A nanobody against the Lck SH2 domain

The target is the SH2 domain of human tyrosine-protein kinase Lck: WFFKNLSRKDAERQLLAPGNTHGSFLIRESESTAGSFSLSVRDFDQNQGEVVKHYKIRNLDNGGFYISPRITFPGLHELVRHYTNASDGLCTRLSRPC

The starting nanobody, numbered sequentially along its chain, is: EVQLVESGGGLVQPGGSLTLSCAASGSSASMKYAAWYRQAPGKKRELVAGIDRNGETKYMDSVKGRFTISRDNAKNSVYLQMNSLRAEDTAVYYCAALIEENGDIEFYWGQGTLVTVSS

All structures and changes in binding described here are computed predictions, not experimental observations.

The first step, R53I, replaces a CDR2 arginine that grazes target Leu90 and Cys91. Predicted affinity is about the same, so the starting design remains the current lead. The isoleucine finds no steady partner, suggesting that the arginine contributes little. Around target Arg70, binder Leu47 gains packing, binder Lys58 brings a like charge close, and binder Tyr37 loses its hydrogen bond to the backbone.

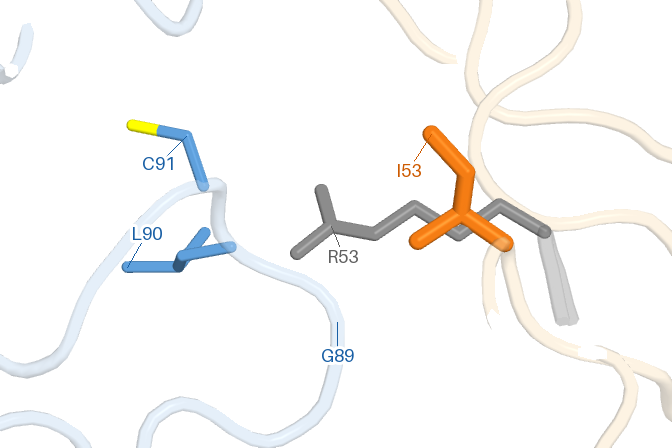
R53I beside target Gly89, Leu90 and Cys91, with the old side chain gray, the new one orange and target residues blue. These views use one predicted model apiece and draw its polar contacts as dashes; a bond that most other predictions lack is treated as absent in the text.

Y33Q changes a CDR1 tyrosine that rests against target Arg70. The variant is predicted to bind better and becomes the current lead. Gln33 hydrogen-bonds to that arginine, although the bond from binder Tyr37 disappears. An amide is a natural partner for arginine, which may explain the gain.

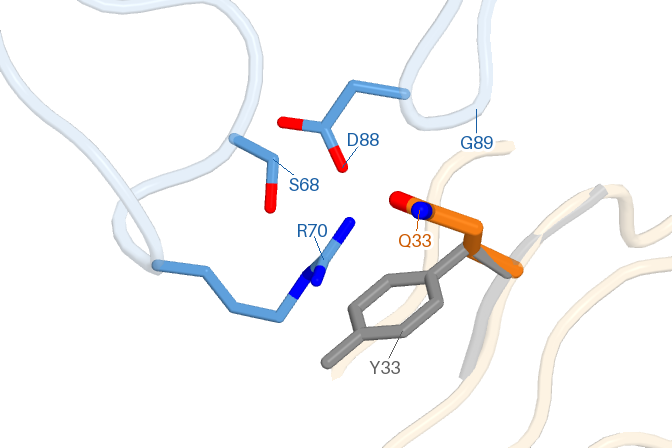
Y33Q with target Ser68, Arg70, Asp88 and Gly89.

Q33D+D104W+I105K+E106D alters that glutamine and three CDR3 residues. Asp104 forms a salt bridge with target Arg8, and Glu106 with target Lys56 and Arg58. Ile105 lies against target Lys53 and Tyr55, its backbone bonded to target His54 and Lys56. The modelled interface deteriorates sharply, and the set is dropped. No reliable pose emerges, but removing an acid and adding a lysine plausibly suits this basic surface poorly.

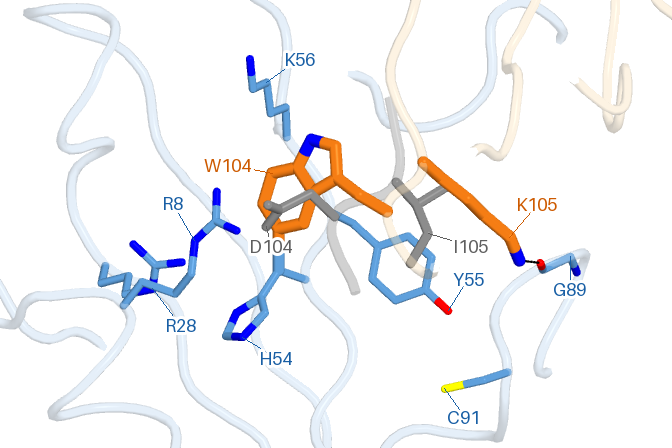
I105K and D104W with target Arg8, His54, Tyr55 and Lys56.

R53I returns on the Gln33 background, where binder Arg53 hydrogen-bonds to the backbone of target Gly89. It scores about level with the current lead and is not kept. Ile53 has no lasting contact, while binder Tyr37 and Leu47 engage target Arg70 and binder Leu98 meets target Ser68. These gains may offset the lost bond.

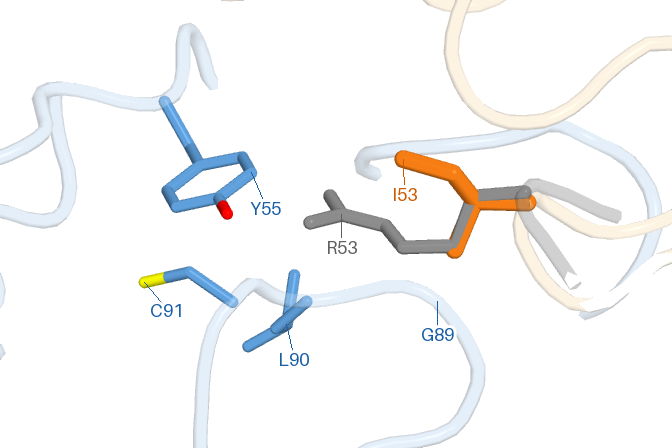
R53I with target Tyr55, Gly89, Leu90 and Cys91.

In S28G+K32V+Q33Y+E100D, Ser28 and Lys32 have no steady partners, Gln33 bonds to target Arg70, and Glu100 pairs with target Lys53. Predicted affinity is higher, and all four substitutions are carried forward. Val32 packs against target Leu90 and Cys91, Tyr33 meets target Gly89, Asp100 keeps the salt bridge, and Gly28 stays unengaged. Binder Leu47 and Arg53 also settle against target Arg70 and Cys91, respectively. Added nonpolar contact is a plausible cause, though no substitution is isolated.

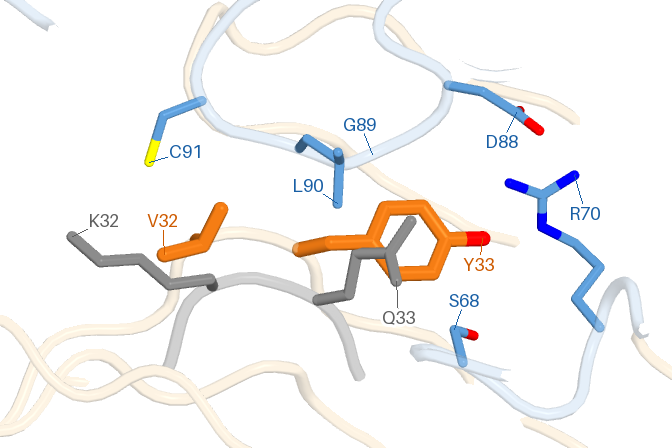
Q33Y and K32V with target Arg70, Gly89, Leu90 and Cys91.

N102Y+G103Y+I105W+E106W places four aromatic rings in CDR3. The backbones of Asn102 and Gly103 bond to target Arg8 and His54, respectively, while Ile105 and Glu106 follow the target strand from Lys53 to Arg58. This is a far poorer predicted binder and is discarded. The complex cannot be modelled with confidence; the rings may crowd the paired backbones, and the acid behind two salt bridges is gone.

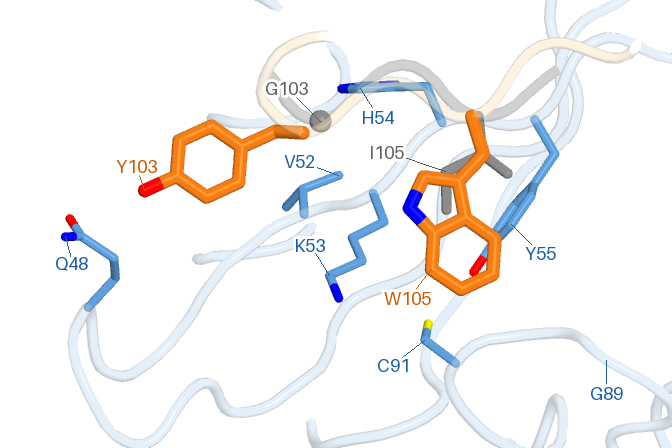
I105W and G103Y with target Val52, Lys53, His54 and Tyr55.

D104W+I105Y+F107W replaces the aspartate paired with target Arg8, the isoleucine against target Lys53 and Tyr55, and a phenylalanine lying on target Ser68 and Pro69. The variant scores far below the current lead, which stands. Its placement is uncertain, so crowding by the three larger side chains is only a possible explanation.

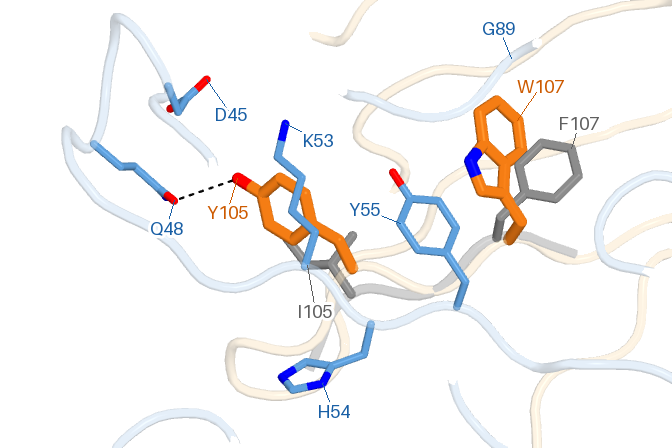
I105Y and F107W with target Lys53, His54 and Tyr55, the old binder laid onto the new pose.

The next step is V32T+R53K+N54Y+N102R. Val32 touches target Leu90 and Cys91, Arg53 touches the same cysteine, Asn54 has no steady partner, and Asn102 bonds through its backbone to target Arg8. Predicted affinity is lower, and the set is rejected. Lys53 and Arg102 preserve their predecessors' contacts, Tyr54 grazes target Asp43 and Cys91, and Thr32 only brushes target Gly89. Losing the valine's packing may outweigh new hydrogen bonds from binder Tyr33 and Tyr37 to target Arg70.

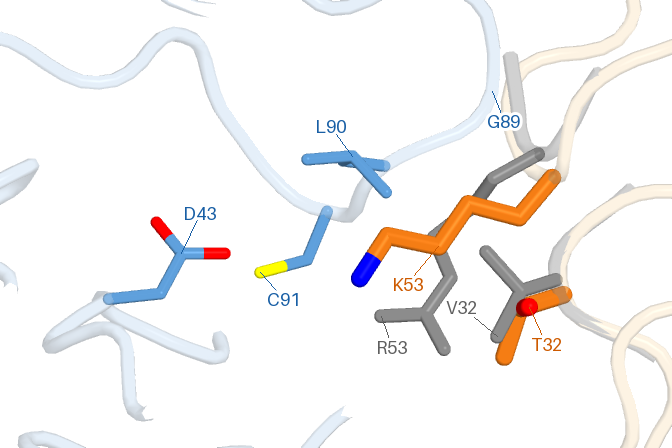
R53K and V32T with target Asp43, Gly89, Leu90 and Cys91.

R53V+G103S+I105E changes the arginine against target Cys91 and two residues whose backbones pair with target His54. The design is predicted to bind far worse and is set aside. No trustworthy contacts can be read. Glutamate may pay a desolvation cost in the isoleucine's place, even near positive charges, and serine may not fit where glycine does.

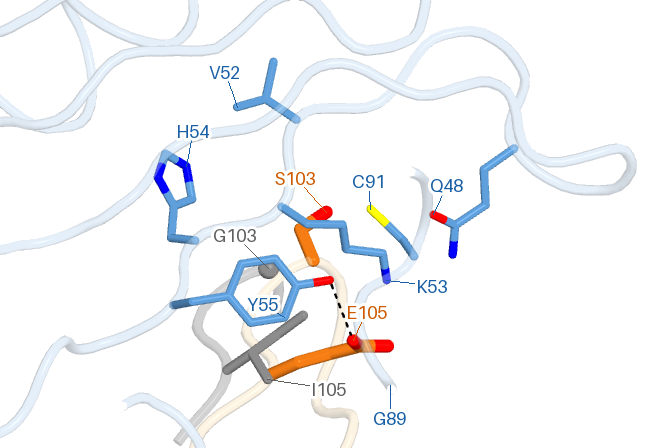
I105E and G103S with target Val52, Lys53, His54 and Tyr55.

V32I+R53S+E101I alters two residues touching target Cys91, along with Glu101, which has no steady contact. The modelled interface is about as good as before, and the current lead stays. Ile32 still meets the cysteine, while Ser53 and Ile101 lack partners. Binder Tyr33 gains a hydrogen bond to target Arg70, and binder Asp100 loses packing against target Lys53. Position 32 appears to tolerate another branched hydrocarbon.

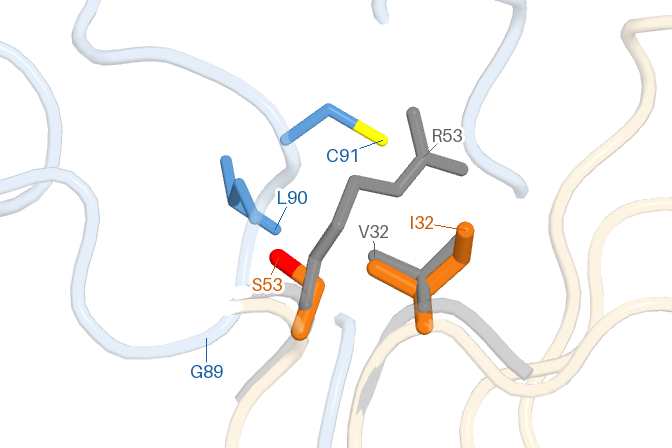
V32I and R53S with target Gly89, Leu90 and Cys91.

Of the residues replaced in M31I+R53I+N54Y, only Arg53 steadily touches the target, at Cys91. The modelled interface improves, making this the current lead. Ile53 retains that packing, Tyr54 hydrogen-bonds to the cysteine's backbone, and Ile31 has no partner. The new bond may help, but the benefit seems to depend on context: R53I alone is neutral in earlier backgrounds, and N54Y also appears in a rejected set.

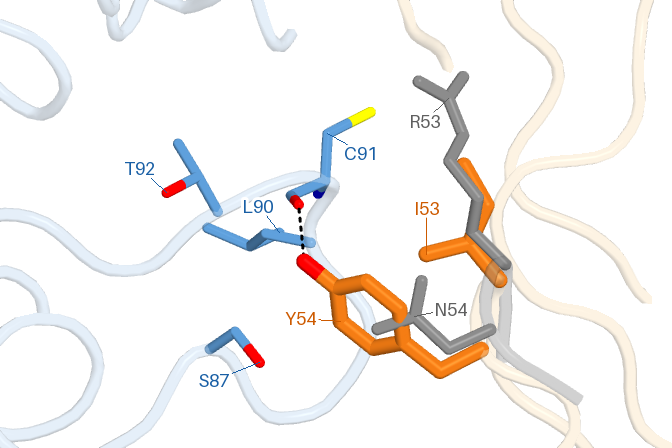
R53I and N54Y with target Ser87, Leu90, Cys91 and Thr92.

Y54H+E56R+K58T+D100N replaces that tyrosine, the unengaged Glu56, a lysine grazing target Asp88, and the aspartate paired with target Lys53. Predicted affinity hardly moves, and nothing is carried forward. Binder His54, Arg56 and Asn100 merely brush target Cys91, Ser87 and Lys53, respectively, and Thr58 has no steady contact. The contacts do not explain why losing a hydrogen bond and a salt bridge costs so little.

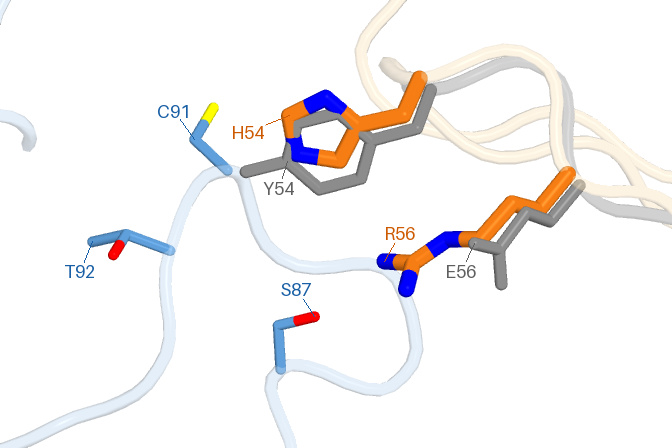
Y54H and E56R with target Ser87, Cys91 and Thr92.

D52P changes a CDR2 aspartate in glancing contact with target Gly89. It scores about the same as the current lead and is not adopted. Proline keeps that light contact. Binder Ile53 and Tyr54 lose their hold on target Cys91, perhaps balanced by a restored bond from binder Tyr37 to the backbone of target Arg70.

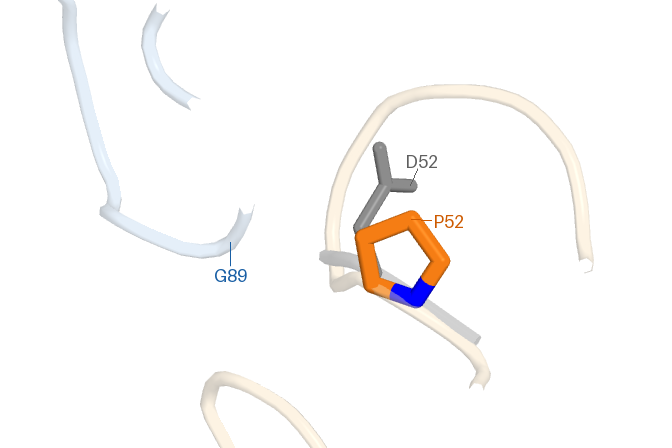
D52P with target Gly89.

G55L+E56N+K58T+E101Q involves residues with no steady target contacts, apart from Lys58 skimming target Asp88. The result is a slightly better predicted binder and becomes the current lead. None of the new residues engages the target steadily, so the contacts leave this small gain unexplained.

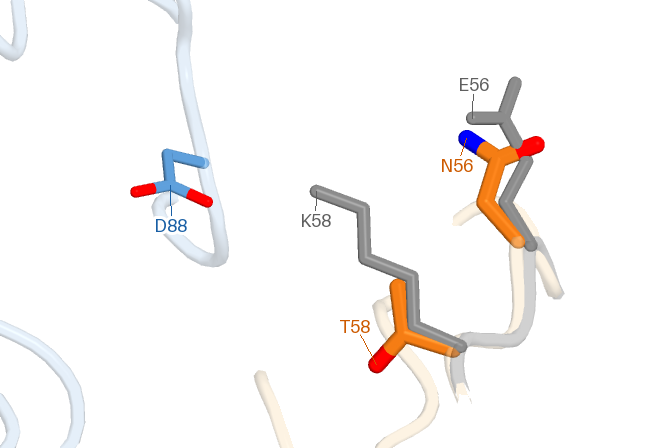
K58T and E56N with target Asp88.

D52N+Y54R+I105Q+F107V spans two loops. Asp52 grazes target Gly89, Tyr54 bonds to target Cys91, Ile105 lies against target Lys53 and Tyr55, and Phe107 covers target Ser68 and Pro69. Predicted affinity is far lower, and the set is dropped. There is no dependable pose, but a polar residue at 105 and a smaller one at 107 plausibly weaken CDR3 packing.

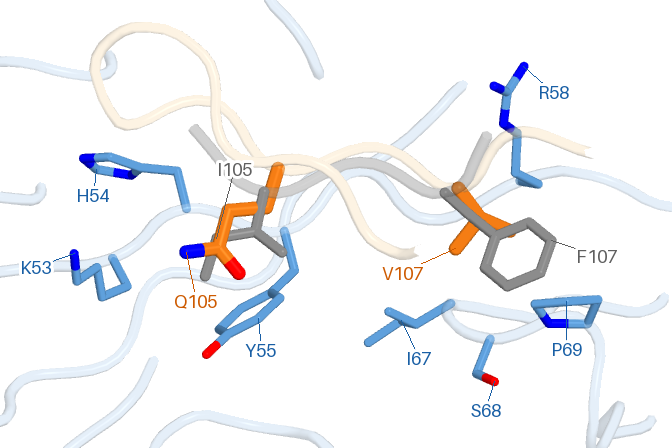
I105Q and F107V with target Lys53, Tyr55, Ser68 and Pro69.

The best design overall is the one produced by G55L+E56N+K58T+E101Q, and it is predicted to bind far better than the start. It also carries S28G+M31I+K32V+R53I+N54Y+E100D, giving the sequence: EVQLVESGGGLVQPGGSLTLSCAASGSGASIVYAAWYRQAPGKKRELVAGIDIYLNTTYMDSVKGRFTISRDNAKNSVYLQMNSLRAEDTAVYYCAALIDQNGDIEFYWGQGTLVTVSS

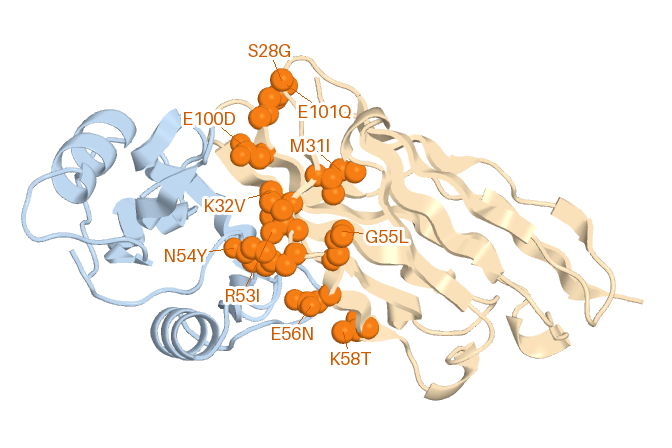
The final complex, with the target pale blue, the binder pale orange and side chains that differ from the start as orange spheres.

The predictions favor a CDR3 that pairs its backbone with target His54 and Lys56, through binder Gly103 and Ile105, and offers acids to the surrounding basic residues. Binder Asp104 meets target Arg8, and binder Glu106 meets target Lys56 and Arg58; the salt bridge from binder Asp100 to target Lys53 seems more dispensable. Nonpolar side chains complete this face, with binder Ile105 on target Lys53 and Tyr55, and binder Leu98, Phe107 and Trp109 along target Ile67 to Pro69.

Around this core, the predictions favor a branched hydrocarbon at binder position 32 against target Leu90 and Cys91, and a residue at 33 that can engage target Arg70, supported by binder Leu47. Binder Tyr54 offers a hydrogen bond to target Cys91, though CDR2 tolerates considerable variety.

What they disfavor is remodelling the middle of CDR3. Every large predicted loss includes replacing Ile105 with a charged, polar or aromatic residue. Other CDR3 substitutions always accompany it, so the cautious course is to preserve the whole stretch from binder Gly103 to Phe107 and seek gains in CDR1 and CDR2.